The target, an archaeal GCN5-related N-acetyltransferase (possibly one domain of it): MTLLKAERKDAAEISAMSCRMMHETYDGLLPGGAEETEYYCGRFATREAYEAMFDDHYVFWYIRDGDETVGFCAARVEGTMFQINKM

The starting binder, a nanobody: QVQLVESGGGLVQAGGSLRLSCAASGFAVKDNLMAWYRQAPGKQRELVAAIFMNGNLQYADFVKGRFTISRGNAKNTVYLQMNSLSVEDTAVYYCATFIPILGVILETYWGQGTQVTVSS

Predicted complex (target, then binder):
């Protein structure tokens, strides 16, 4: 697997990926199912939310497996690393 | 840090009532999905009731109108009023919430549980 640096202009694609991954992960787990997952997405995983993170010194990378994007990871410049794998 | 502390459990006769409380810290109950689960010995943990961020409610089928979930936003506390209790309601009751991390990961937090025992 390789990392491909994402840019601020990619926030909409990161948002779409995040919401898709949240549905795959949480629709069967949350009380309220897919409707509740969508409420979380529309509140916390919006394009604007990710743009704000880019502006707050986060760096994002797409996680690539060959030609396929399988997730993303992020780090804040001050040294905290986050990885989000949603196949 | 997120913390949930249940209280209000105990021994009660069948037909009786109990009110459970879940005191929350590190987040606002009004802004999060809050749920009660229960686990009887040898059984899997099961949803009892949920109160959603938009105020909608969900109850498991076995509740049959006997339980009511509510929020006390000023006290940052979630309640479960349990009426018409039967022996089958005997379990450890857990409060839970789901907190987003990076907008995309939902971390589940549980309290320590409170024992409810219904005698016949």
């Amino acid at each position: 697997m390789t990392l491909l640096k994402a840019e601020r202009k990619d926030a909409a694609e990161i948002s779409a990926m995040s919401c898709r991954m949240m549905h795959e992960t949480y629709d069967g787990l949350l009380p309220g199912g897919a409707e509740e997952t969508e409420y979380y997405c529309g509140r916390f995983a919006t394009r604007e939310a990710y743009e704000a993170m880019f502006d707050d010194h986060y760096v994002f990378w797409y996680i690539r497996d060959g030609d396929e994007t399988v997730g993303f990871c992020a780090a804040r410049v001050e040294g905290t690393m986050f990885q989000i794998n949603k196949m | 840090q997120v913390q949930l502390v249940e209280s209000g459990g105990g021994l009660v006769q069948a037909g009786g009532s109990l009110r459970l409380s879940c005191a929350a810290s590190g987040f606002a109950v009004k802004d999060n999905l809050m749920a009660w689960y229960r686990q009887a010995p040898g059984k899997q943990r099961e949803l009892v009731a949920a109160i959603f961020m938009n105020g909608n409610l969900q109850y498991a089928d076995f509740v049959k109108g006997r339980f009511t979930i509510s929020r006390g936003n000023a006290k940052n506390t979630v309640y479960l009023q349990m009426n018409s209790l039967s022996v089958e309601d005997t379990a450890v009751y857990y409060c839970a919430t789901f907190i987003p991390i990076l907008g995309v990961i939902l971390e589940t937090y549980w309290g320590q549980g409170t024992q409810v025992t219904v005698s016949s």

The site is largely helical, with target residues S18, M22, Y26, E36, Y39, Y40, F44 and Y50 offering a surface rich in aromatic rings. A target loop contributes L30, P31 and G32, and strand residues F82 and I84 add more nonpolar surface. Numbering runs sequentially along each chain and follows no antibody scheme.

All structures and outcomes here come from comparing computationally predicted interfaces, and none is measured. Each mutant is judged against the parent sequence, the best design up to that point, and only an improvement replaces it.

## Mutant 1: L106→F

L106→F, in CDR3, yields a looser predicted binder. The leucine lies against target M22, Y26, L30 and Y40, and its backbone hydrogen-bonds to Y26. With phenylalanine, the binder cannot be placed reliably, perhaps because a rigid ring fits poorly among those side chains.

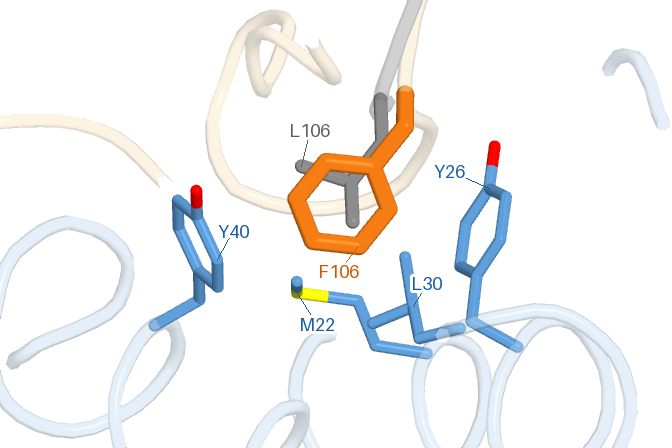
L106→F, with the old side chain in gray, the new one in orange, and target M22, Y26, L30 and Y40 in blue. In every panel, a dashed line is a polar contact in that particular model; only those that persist from model to model count as bonds in the text.

## Mutant 2: L33→I

Once L33→I is introduced in CDR1, the modelled interaction weakens. Leucine rests on target P31, whereas the isoleucine mutant has no dependable docking geometry. The side chains are equal in size, so branching nearer the backbone may be the difficulty.

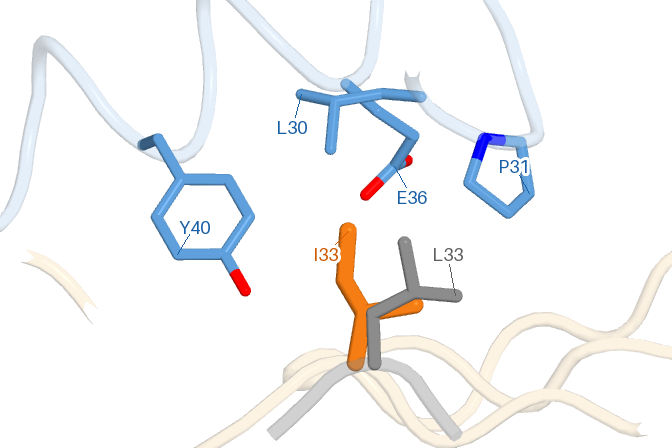
L33→I beside target L30, P31, E36 and Y40.

## Mutant 3: L33→Y

L33→Y seems to hurt predicted binding. A larger ring with a polar tip replaces the leucine on target P31, and the binder's position becomes uncertain. Taken with isoleucine, this suggests that leucine's particular shape matters here.

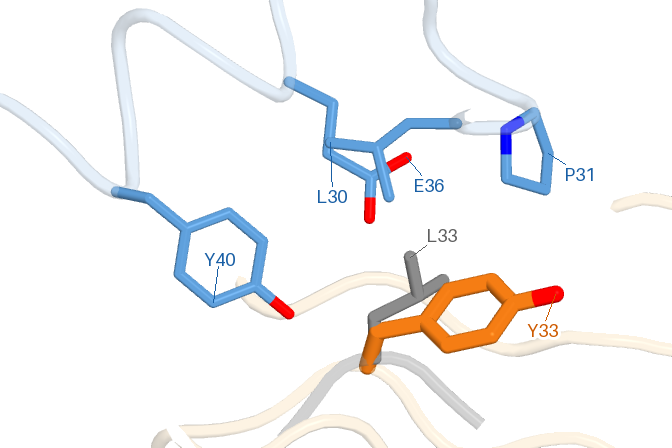
L33→Y with target L30, P31, E36 and Y40.

## Mutant 4: P100→G

Computed affinity following P100→G turns out lower. This CDR3 proline sits against the rings of target Y40 and F44, and the mutant gives no trustworthy contacts to compare. Glycine removes both nonpolar surface and a backbone restraint, and either loss could be responsible.

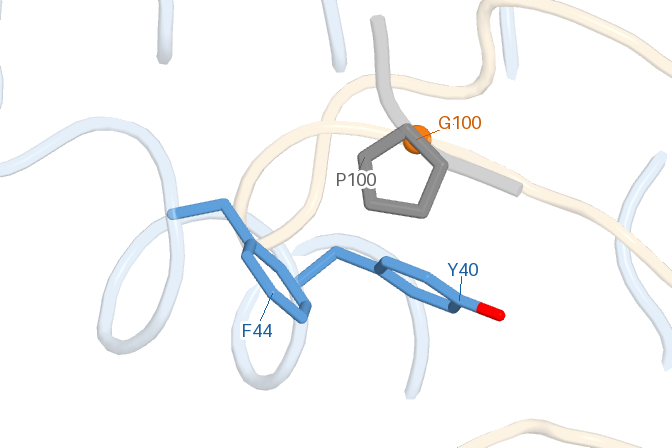
P100→G laid onto the parent's pose, next to target Y40 and F44.

## Mutant 5: V104→G

V104→G, in CDR3, yields a far tighter binder in the prediction. Valine contacts target S18, M22 and I84, while glycine instead makes a backbone hydrogen bond to S18. The backbone of binder G103 now bonds to target Y50, and binder Y37 and F98 reach target L29 and Y26, respectively. In exchange, binder F52 leaves target G32, and target Y40 loses its packing with binder M53 and its hydrogen bond to binder F98.

Removing the side chain plausibly lets the loop settle where its backbone can engage the target. This mutant becomes the parent sequence.

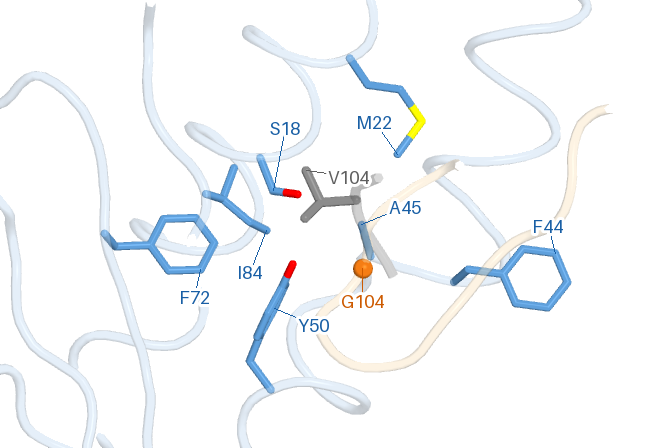
V104→G among target S18, M22, F44, Y50 and I84.

## Mutant 6: L102→W

With L102→W in CDR3, the predicted interaction weakens. In the current parent, leucine meets target M53, Y58 and F82. Tryptophan keeps target M53 but trades the others for A74 and Q83, hydrogen-bonding to the latter. Binder I105 slips from target I84 to N85, and binder L33 and F98 lose target E36 and Y26, respectively. The bulky ring appears to cost more in displaced packing than its new bond repays.

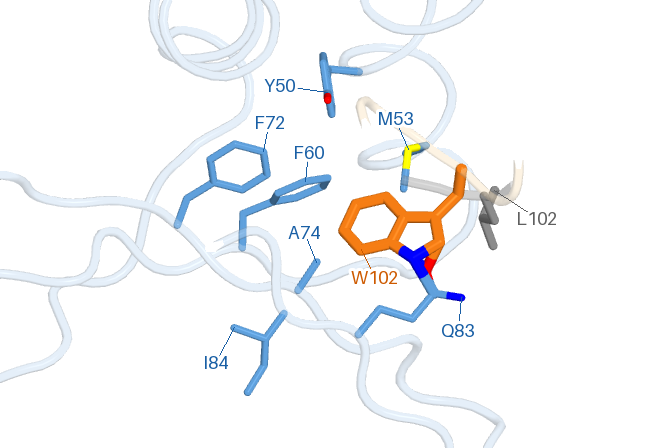
L102→W near target M53, A74, Q83 and I84.

## Mutant 7: L33→W

L33→W seems to hurt modelled binding severely. Leucine now touches both P31 and E36 of the target, and with tryptophan no convincing complex emerges. Crowding is a reasonable guess, consistent with a space that suits leucine better than isoleucine or tyrosine.

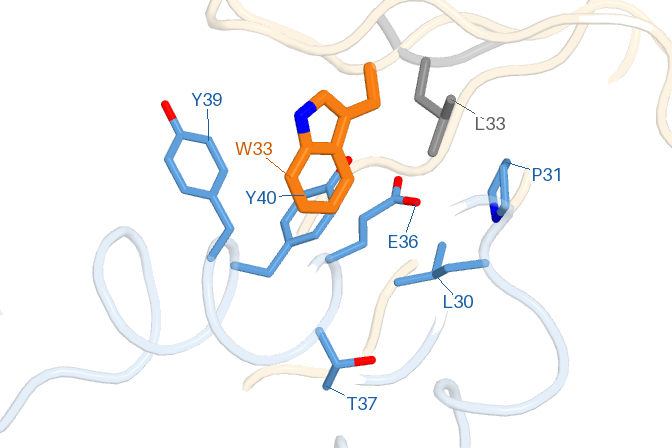
L33→W alongside target P31, E36, Y39 and Y40.

## Mutant 8: F52→L

Predicted affinity following F52→L turns out higher. At this CDR2 position, leucine retains phenylalanine's contacts with target P31 and E36 and adds G32. Next door, binder M53 gains packing against target E36 and Y40, plus a backbone hydrogen bond to E36. Binder Y37 gives up its hydrogen bond and packing with target L29, and binder F98 leaves target Y26.

A smaller side chain that is still hydrophobic may let CDR2 approach the helix more closely. The swap joins V104→G in the parent sequence.

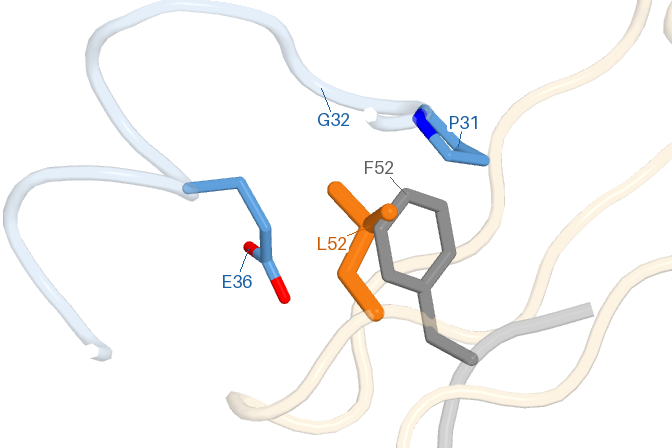
F52→L against target P31, G32 and E36.

## Mutant 9: G103→L

G103→L, in CDR3, yields a binder predicted to be about equivalent to the parent sequence. Glycine's backbone hydrogen bond to target Y50 gives way to leucine's packing against target M53, F60 and A74. Gain and loss may roughly cancel, and glycine stays.

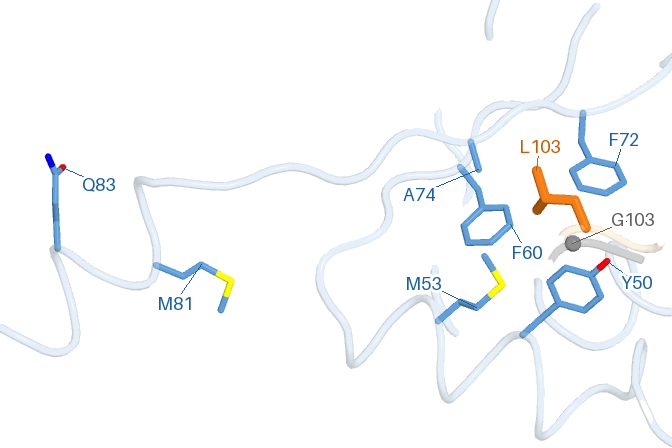
G103→L among target Y50, M53, F60 and A74.

## Mutant 10: L52→T

Once L52→T is introduced, the computed interaction weakens. Threonine keeps target E36 but loses P31 and G32. Binder Q58 also loses its hydrogen bond to the target G32 backbone, although binder F98 picks up target L29. If phenylalanine is too bulky for this spot, threonine is probably too short and polar to cover it.

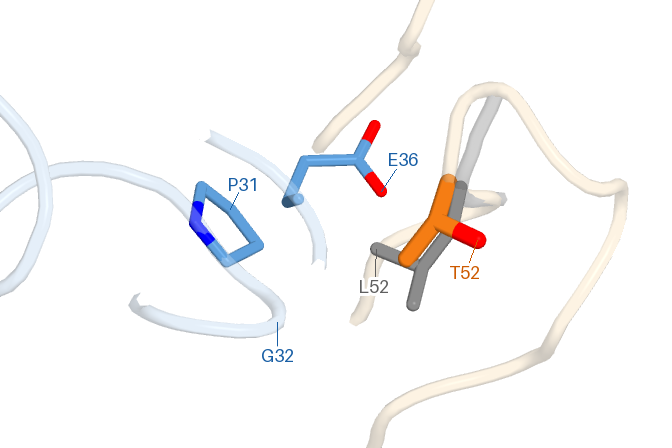
L52→T beside target P31, G32 and E36.

## Mutant 11: N54→W

N54→W, in CDR2, looks harmful to predicted binding. Asparagine only grazes target Y39, whereas tryptophan spreads across target E35, E36 and Y39. Meanwhile, the hydrogen bond from binder Q58 to target G32 disappears. Covering charged glutamates with a large ring may bring little reward while shifting the rest of CDR2.

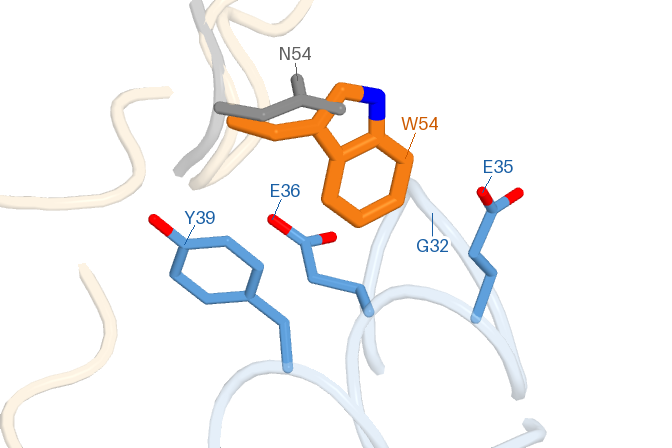
N54→W with target G32, E35, E36 and Y39.

## Mutant 12: A50→Y

Expected affinity following A50→Y turns out far lower. The methyl group of this CDR2 alanine sits directly on target P31, and the tyrosine mutant cannot be docked with any certainty. Other binder side chains already surround that proline, so there is probably no room for a ring.

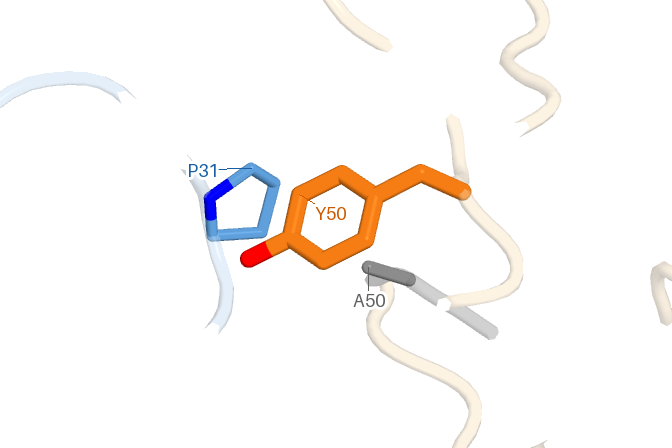
A50→Y next to target P31.

## Mutant 13: G103→P

G103→P yields a tighter modelled binder. Proline preserves the backbone hydrogen bond to target Y50 and adds packing against target A49, Y50 and M53. Neighbouring binder L102 gains contact with target F82 and loses target Y58.

Leucine here offers packing at the price of the hydrogen bond. Proline supplies both, which may explain the difference, and it could also stiffen the loop. The swap is carried into the parent sequence.

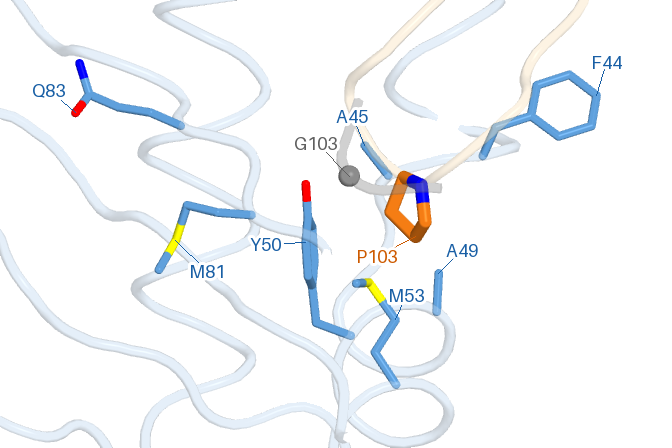
G103→P among target F44, A49, Y50 and M53.

## Mutant 14: M53→L

With M53→L in the binder's CDR2, the predicted interaction persists essentially unaltered. Like methionine, leucine lies against target Y39 and Y40 and bonds through its backbone to target E36, though it no longer packs there. Binder N54 gains target Y39, while binder Q58 loses target P31. Either hydrophobic side chain seems adequate, and methionine is retained.

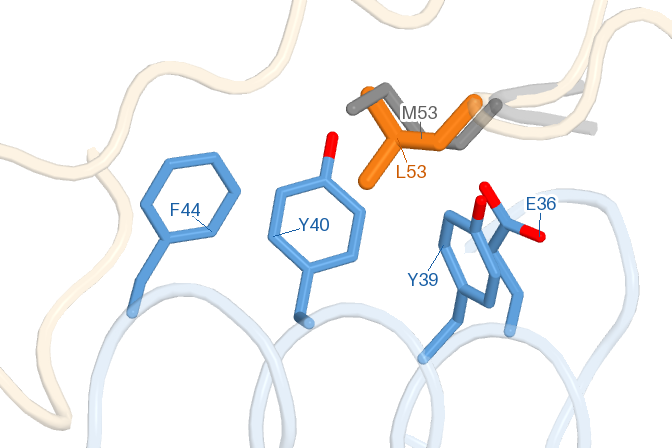
Binder M53→L beside target E36, Y39, Y40 and F44.

## Mutant 15: Q58→E

Q58→E, in CDR2, seems binding-neutral in the prediction. Glutamine touches target P31 and hydrogen-bonds to the target G32 backbone, while glutamate merely brushes G32. The contacts do not explain why this costs so little, but the result cautions against blaming that same lost bond for the L52→T and N54→W outcomes. Glutamine stays.

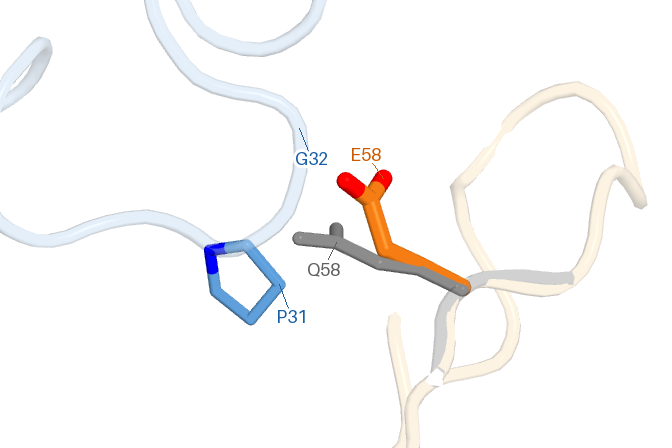
Q58→E near target P31 and G32.

## Mutant 16: G104→L

Computed affinity following G104→L turns out lower. In this parent, glycine makes only glancing contact with its target neighbours, including S18, M22 and Y50. Leucine presses against target S18, M22, F72 and I84, while binder P103 gains target A45 but loses its backbone hydrogen bond to target Y50. As with valine, a side chain here appears to hold the adjacent backbone away from that tyrosine.

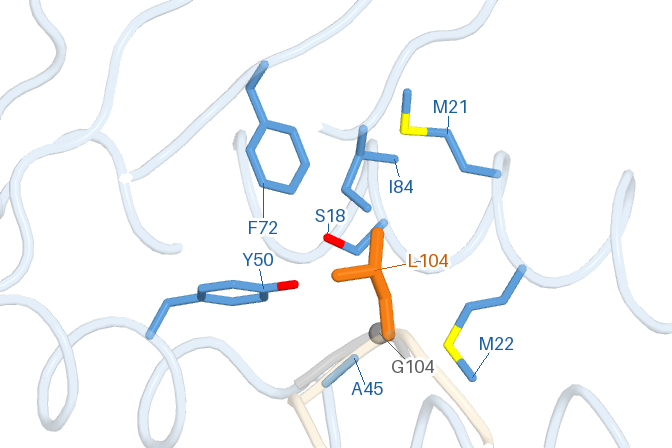
G104→L among target S18, M22, Y50, F72 and I84.

## The resulting design

The best design of the series carries F52→L, G103→P and V104→G. It is predicted to bind far better than the start, with a confidently modelled interface.

Its sequence: QVQLVESGGGLVQAGGSLRLSCAASGFAVKDNLMAWYRQAPGKQRELVAAILMNGNLQYADFVKGRFTISRGNAKNTVYLQMNSLSVEDTAVYYCATFIPILPGILETYWGQGTQVTVSS

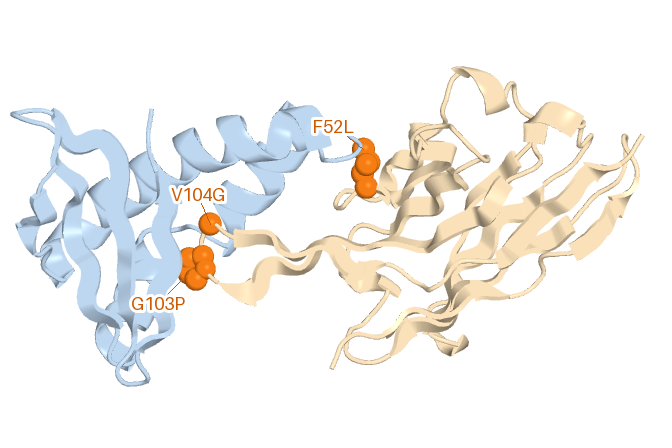
The whole final complex, with the target in pale blue, the binder in pale orange, and side chains that differ from the start as orange spheres.

The predictions favor a close-fitting, mostly nonpolar cradle around target P31, built from binder L33, framework L47, A50, L52 and F98. Leucine is the best residue tried at 33 and 52, and alanine far outperforms tyrosine at 50. Nearby, binder position 53 covers target Y39 and Y40 with either methionine or leucine, and binder position 58 tolerates glutamine or glutamate.

In CDR3, they favor P100 against target Y40 and F44, L106 among target M22, Y26, L30 and Y40, and the aliphatic L102 and I105 over the target's strand residues. Proline at 103 followed by glycine at 104 combines packing with a backbone hydrogen bond to target Y50.

The swaps to avoid, by these predictions, put aromatic rings at binder positions 33, 50, 52, 54, 102 or 106, isoleucine at 33, threonine at 52, glycine at 100, or valine or leucine at 104. This target appears to want compact hydrophobic side chains that leave the binder's backbone free to reach its hydrogen-bond partners.